Fitting a helical minibinder to a TerB family protein

How do you grip a surface that mixes grease with charge? On this TerB family tellurite resistance protein from a Saprospiraceae bacterium, the nonpolar side chains of W41, L45, I48 and Y51 lie among the basic K44, K47, R49 and K125. A partner has to cover the former without stranding the latter away from water.

The target sequence: MTQGFEALNDQEFGILKDAIAWITLIIANADGKIDERETEWAQKLTKIRSYNNPSFLNAFYEEVGKEFSDTLDGLMKNLPEDKNEATAMLSGKLEQVNAILPCLDNTVAYELYHSYKSFAKHVAKASGGFLGMMSISTEESLLMELPMIEPISIDEEE

The starting binder, 73 residues long: MTDKSKKRLAKLAYRAAKKEISGSGPDAEQQFLRHAPRFLKDYAERSGDSGDMTRDDRDDILFEALEAFEEAQ

Backbone model:
């Protein structure tokens, strides 16, 4: 099992990996259409994060990158046409993370949770940019905070 | 961290990492991605930016460095 994720079985680890694709699509679909620009940026970001510290996140994103395109293609093929139904479906998938993150060491769970939020932010930036245009919608702003995932706090030493 | 600082570090990391690789295609990109984060860390420490650099800043910098690498290919 990948470093930092030894407490998980393959299904649980798979859910944490698939969450990256679910985040990509929930943000990309927020405007009612999915843009190749957003999925291409997401793929590049998984590569960049394979070399980002700490090492357990590098290993995590390396594993994500192996299946990322196939996972996205499968999800897009089955995504409901209705934007609200698609968002609800993806939110429901992301909620599965809530049962799994607490099983990890607190530092690993904390870093992964914030990595998820950072990933969502970068996908939202790709969808419209920041340069004074109406580039990030109100819905994207809400969804990129990943409200369906319970926040992870870092443990205090005492 | 300012956009100006991020662009400066991206250029530095790109230039340093490009010198460490040879060839082109997928192998060169993989080599670039292995080197660029290390050079970014080194340059940020030397310039005093490391304490001010968030993970989001690091992702922005490396993304820009990768874009520069891809344009040069």
């Amino acid at each position: 099992m990948t470093q930092g994720f030894e407490a998980l079985n393959d299904q649980e680890f798979g859910i944490l990996k698939d969450a990256i694709a679910w985040i990509t699509l929930i943000i990309a679909n927020a405007d009612g259409k999915i843009d190749e620009r957003e999925t291409e940026w997401a793929q590049k970001l998984t590569k960049i994060r394979s070399y980002n510290n700490p090492s357990f996140l590098n290993a995590f994103y390396e594993e994500v990158g192996k299946e990322f395109s196939d996972t996205l293609d499968g999800l897009m093929k089955n995504l409901p046409e209705d934007k609200n139904e698609a968002t609800a479906m993806l939110s429901g998938k992301l909620e599965q993370v809530n049962a799994i993150l607490p099983c990890l060491d607190n530092t690993v769970a904390y870093e992964l949770y914030h990595s998820y939020k950072s990933f969502a932010k970068h996908v939202a930036k790709a969808s419209g940019g920041f340069l004074g245009m109406m580039s990030i919608s109100t819905e994207e702003s809400l969804l990129m905070e990943l409200p369906m995932i319970e926040p992870i706090s870092i443990d205090e030493e005492e | 961290m300012t956009d100006k600082s991020k662009k400066r570090l991206a250029k530095l990391a790109y230039r340093a990492a490009k010198k460490e690789i040879s060839g082109s295609g997928p192998d060169a990109e993989q080599q670039f991605l292995r080197h660029a984060p290390r050079f970014l860390k080194d340059y940020a420490e030397r310039s005093g930016d490391s304490g001010d650099m968030t993970r989001d800043d690091r992702d922005d910098i490396l993304f820009e460095a990768l874009e520069a690498f891809e344009e040069a290919q």

Every structure and outcome here is a model prediction, and experiments might say otherwise. Each trial modifies the best design so far, the incumbent.

Trial 1 enters L33M/L62A, and the predicted effect is unfavorable for binding. The binder's L33, on helix 2, packs against the target's I48 and Y51, while L62, on helix 3, also meets I48. The variant has no reliable pose. Thinner cover over I48 is a plausible cause, though either substitution could be responsible.

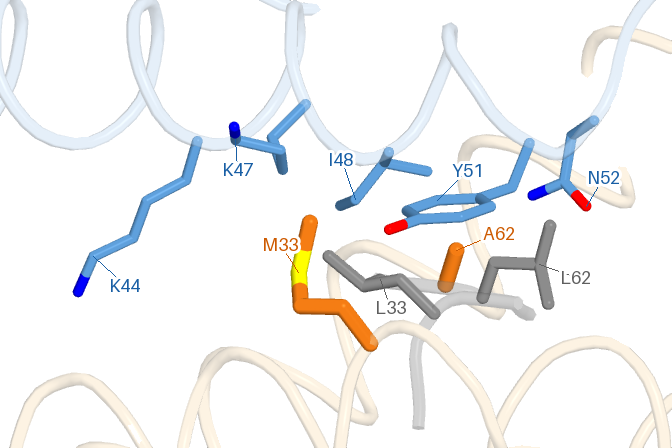
L33M/L62A beside target K44, K47, I48, Y51 and N52, with old side chains gray, new ones orange and target residues blue. Only one of the repeated predictions is pictured each time, with dashes for its possible hydrogen bonds; the description keeps to bonds found in a majority of the models.

Swap in R34F/D56Y for trial 2, and the modelled binder ends up weaker. R34 rests on the target's Y51, and D56, on helix 3, hydrogen-bonds to S118, pairs with K121 and touches H122. Tyrosine cannot supply that negative charge, but with no dependable placement, blame stays unassigned.

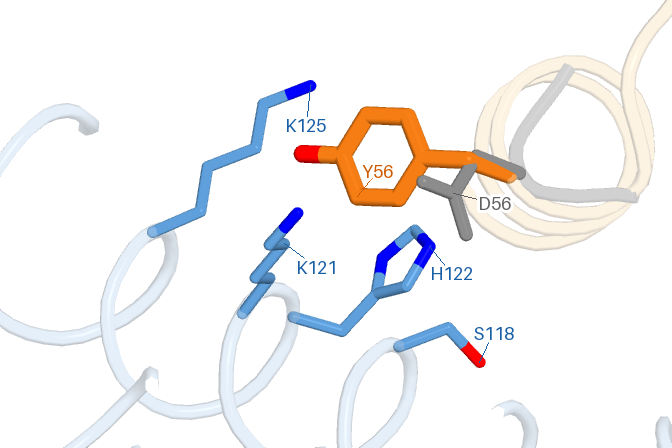
D56Y near target S118, K121, H122 and K125.

The way I read the prediction, trial 3, E29R/D56E, is a loss for binding. Arginine puts a positive charge where E29, on helix 2, forms a salt bridge with the target's K47, and glutamate lengthens the acid facing S118. Either might explain why the pose becomes uncertain.

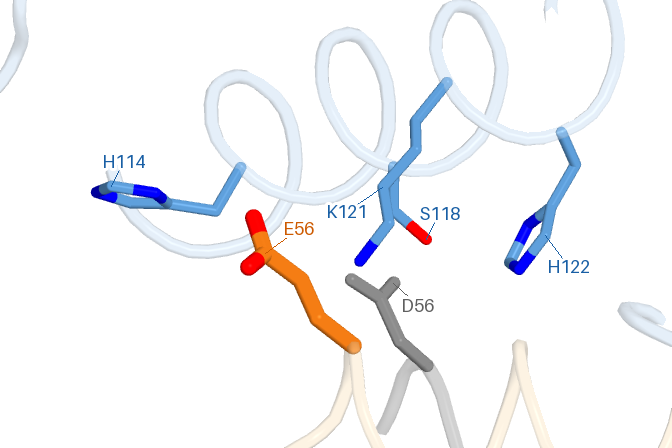
D56E near target H114, S118, K121 and H122.

Predicted affinity following R55A/L62F, trial 4, turns out lower. Alanine cannot keep the salt bridge from R55, on helix 3, to the target's E111, and phenylalanine replaces a leucine lying against I48. No trustworthy complex emerges to show which matters.

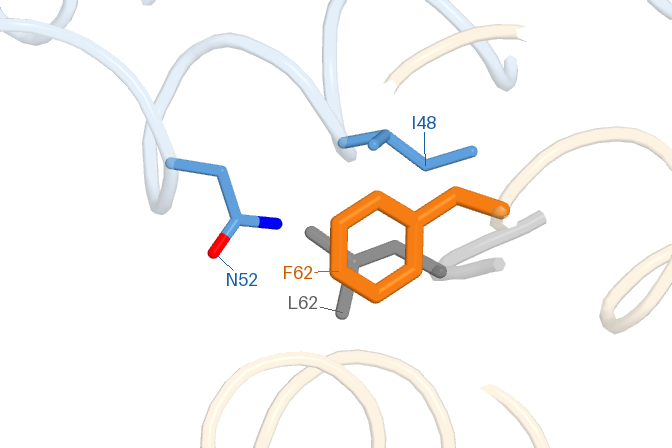
L62F near target I48 and N52.

Trial 5 enters S50A/E67D, with a neutral computed effect. The binder's loop position 50 makes no lasting contact either way. On helix 3, E67 only grazes the target's K44, whereas D67 forms a salt bridge with it, and the binder's R58 settles against N52. These additions bring no evident benefit, and the starting design stays.

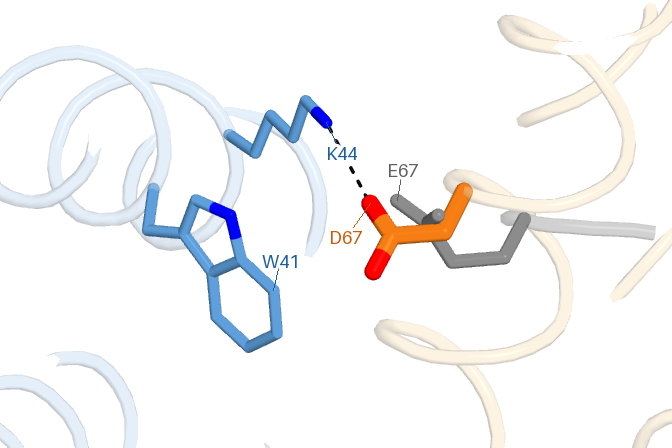
E67D near target W41 and K44.

Swap in E29D/R55K for trial 6, and the binder is expected to bind much like the incumbent. D29 still pairs with the target's K47, and K55 with E111. With charge preserved, both bridges seem to accommodate a different side chain.

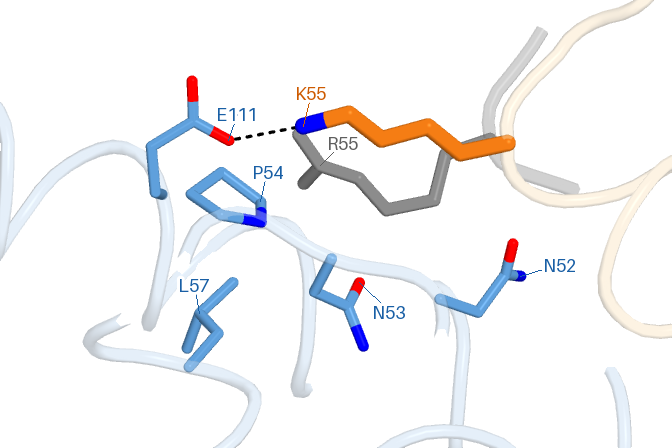
R55K near target N52, N53, P54, L57 and E111.

As modelled, trial 7, L33A/D59E, is a loss for binding. Alanine removes most of the side chain covering the target's I48 and Y51. Glutamate extends D59, which sits on helix 3 against L45 and H122 and pairs with R49. The pose is unresolved, so lost packing and crowding both remain conjectures.

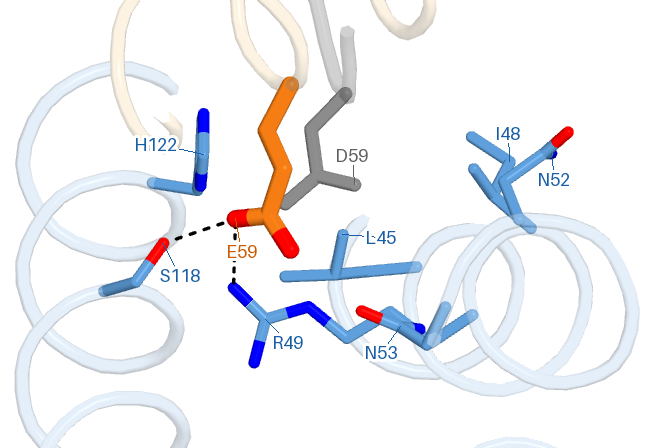
D59E near target L45, I48, R49, N52, N53, S118 and H122.

Predicted affinity following D60E/F63V, trial 8, turns out far higher. Both positions lie on helix 3. E60 gives up the aspartate's hydrogen bond to the target's H122, keeps the salt bridge to K125 and reaches W41. V63 retains the phenylalanine's contacts with W41, K44 and I48 and adds L45. Elsewhere, the binder's E67 now packs against W41 and K44, and E29 against K47.

My inference is that the compact valine lets the helix seat more closely while the longer acid still reaches its lysine, though the two are not tested separately. This design becomes the incumbent.

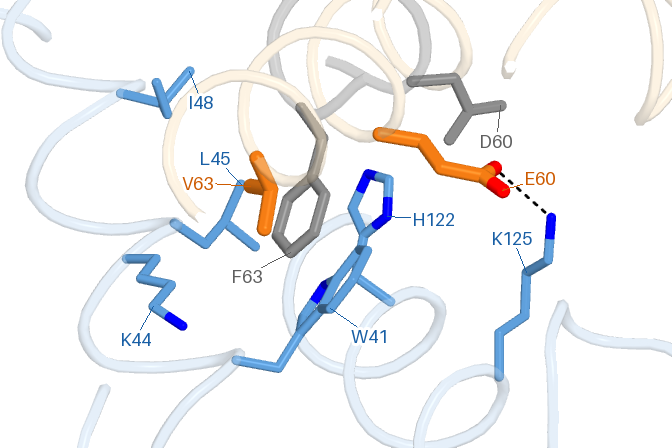
D60E/F63V near target W41, K44, L45, I48, H122 and K125.

Trial 9 enters E67D/E70Q, and the predicted effect is neutral. D67 leaves the target's W41 but stays against K44, forming a salt bridge. Near the end of helix 3, Q70 loses the glutamate's bridges to K44 and K47, and E29 no longer packs on K47. Gains and losses may cancel.

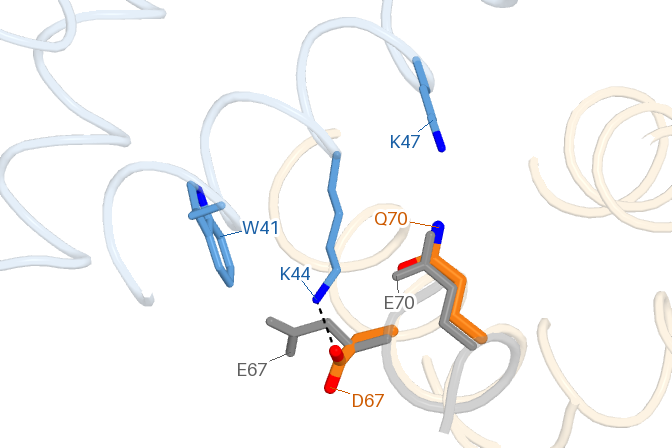
E67D/E70Q near target W41, K44 and K47.

Swap in T2S/R55K for trial 10, and modelled binding ends up about the same. Position 2, in a loop, stays off the target. This time K55 loses the bridge to E111, while the binder's D3 picks up the target's L131. That bridge looks dispensable here.

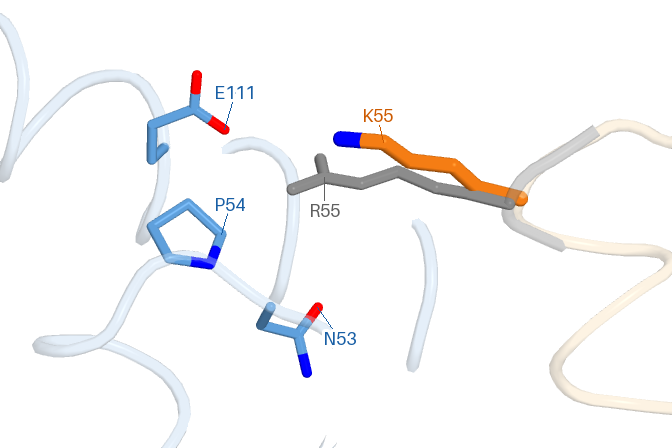
R55K near target N53, P54 and E111.

Going by the prediction, trial 11, P37D/L62F, is a non-event for binding. On helix 2, position 37 trades the target's N52 for Y51, and F62 keeps I48 while adding Y51. The binder's K41 gains N52 and D59 gains I48, but L66 leaves I48. So phenylalanine can fit at 62 in this setting, unlike what trial 4 might suggest.

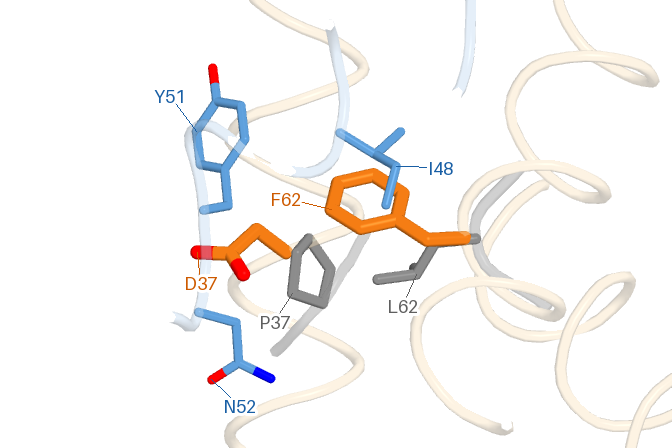
P37D/L62F near target I48, Y51 and N52.

Computed affinity following L33W/E64R, trial 12, turns out far lower, with no credible pose. Tryptophan puts a bulky ring where L33 meets the target's Y51. E64, on helix 3, merely brushes W41, but arginine there adds positive charge near a basic surface. Poor fit and repulsion are both possible.

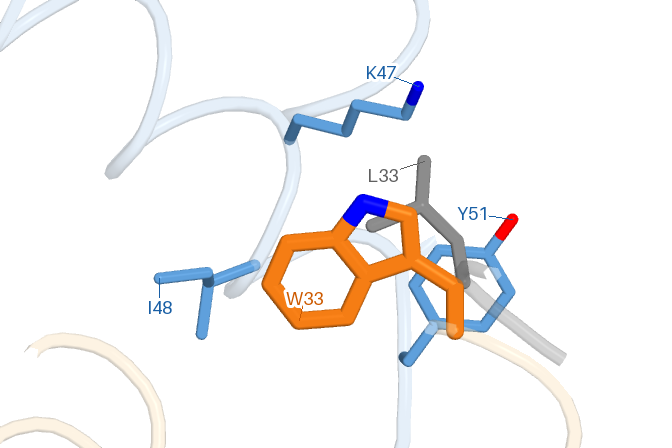
L33W near target K47, I48 and Y51.

Trial 13 enters E64M/E70Q, and the predicted effect is favorable. M64 skims the target's W41 just as glutamate does, Q70 gives up the bridges to K44 and K47, and E29 stops packing on K47. The contacts do not explain the gain. E70Q also appears in the neutral trial 9, but with another partner, so methionine cannot take sole credit. Both substitutions join the incumbent.

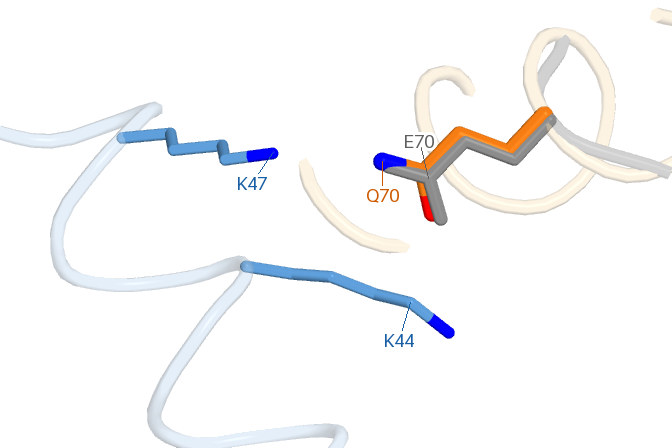
E70Q near target K44 and K47.

Swap in R58E/A72S for trial 14, and expected binding stays level with the incumbent. On helix 3, R58 packs against the target's N52 and hydrogen-bonds to its backbone; E58 keeps only a hydrogen bond to that residue. R55 turns from E111 to bond with N52 and N53, perhaps compensating, and V63 loses I48. Position 72 remains out of contact.

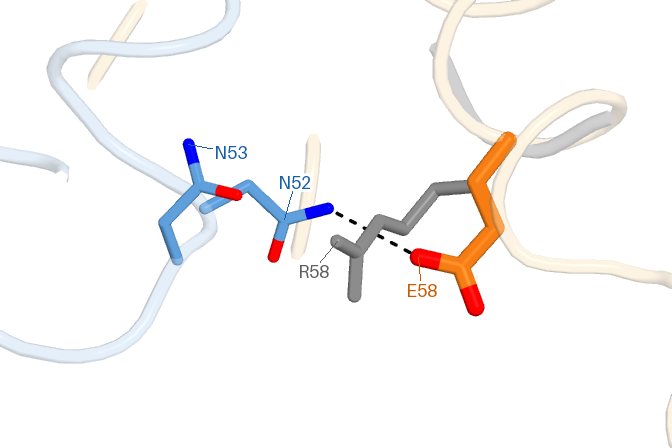
R58E near target N52 and N53.

The way I read the model, trial 15, K7R/R58E, is a non-event. On helix 1, K7 hardly touches the target's L131, and R7 has no persistent contact. E58 again bonds to N52, with the same shifts at R55 and V63, suggesting that this uncharged stretch of target loop accepts either charge.

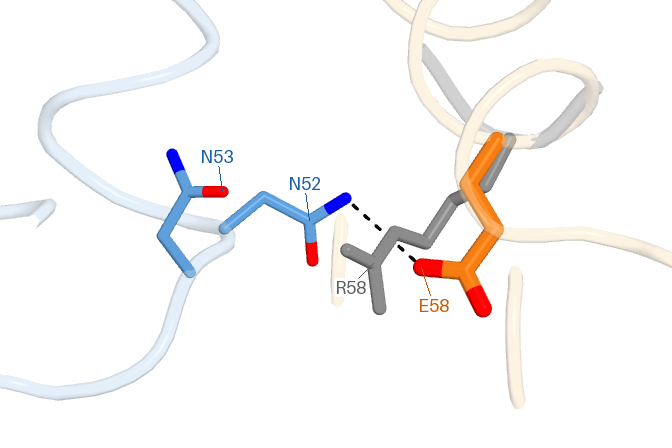
R58E near target N52 and N53.

Predicted affinity following Q30R/R55K, trial 16, turns out essentially unchanged. Position 30, on helix 2, only grazes the target's Y51 either way. K55 exchanges the E111 bridge for a hydrogen bond to N53, while V63 loses I48 and E67 loses a bridge to the target's R37, all at little apparent cost.

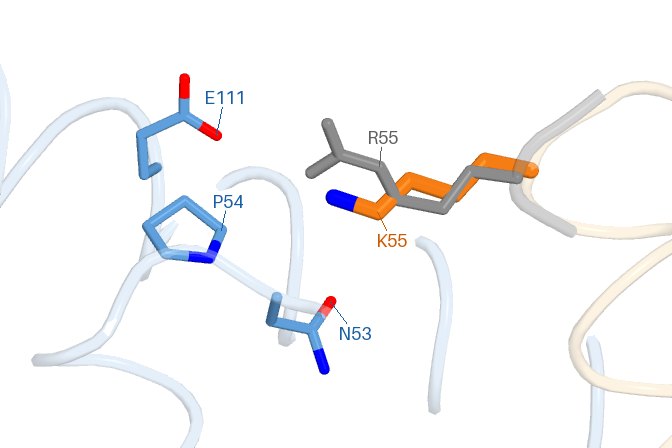
R55K near target N53, P54 and E111.

Trial 17 enters K41R/D42M, with a neutral computed effect. Neither of these helix 2 positions holds a contact with the target before or after, which probably explains the indifference.

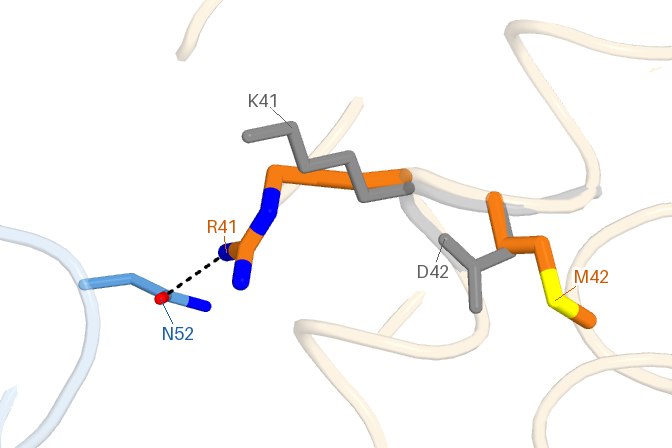
K41R/D42M near target N52.

The best design overall comes from trial 13 and carries D60E/F63V/E64M/E70Q. It has a confidently modelled interface and is predicted to bind far better than the start.

Its sequence: MTDKSKKRLAKLAYRAAKKEISGSGPDAEQQFLRHAPRFLKDYAERSGDSGDMTRDDRDEILVMALEAFQEAQ

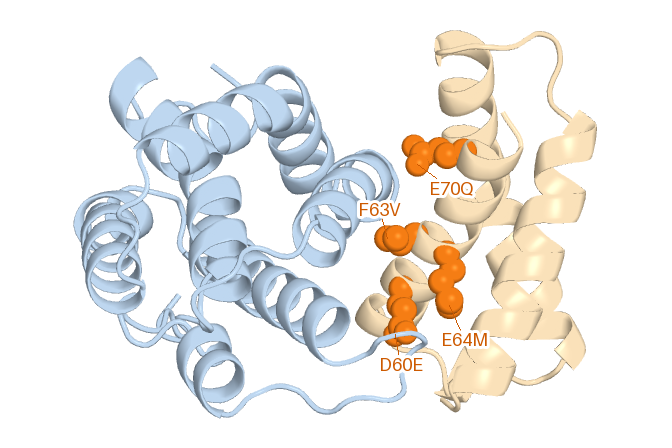
The final complex, with the target pale blue, the binder pale orange and side chains that differ from the start as orange spheres.

So what does this target want? The predictions favor a nonpolar stripe on helix 3, with compact V63 against the target's W41, K44, L45 and I48, flanked by L62 and L66. From helix 2, L33 and R34 cover Y51. Around that core they favor acids: binder E29 for K47, D59 for R49, E60 for K125, E67 for R37 and K44, and D56 for hydrogen bonds to S118 and H122. Uncharged residues at 64 and 70 do well together, while 55 accepts arginine or lysine and 58 either charge.

The predictions argue for caution about replacing L33, D56 or D59, shrinking 55 or 62 to alanine, or putting arginine at 29 or 64, although each warning rests on paired substitutions. They also discourage chasing salt bridges for their own sake, since here those can come and go with little change in predicted binding.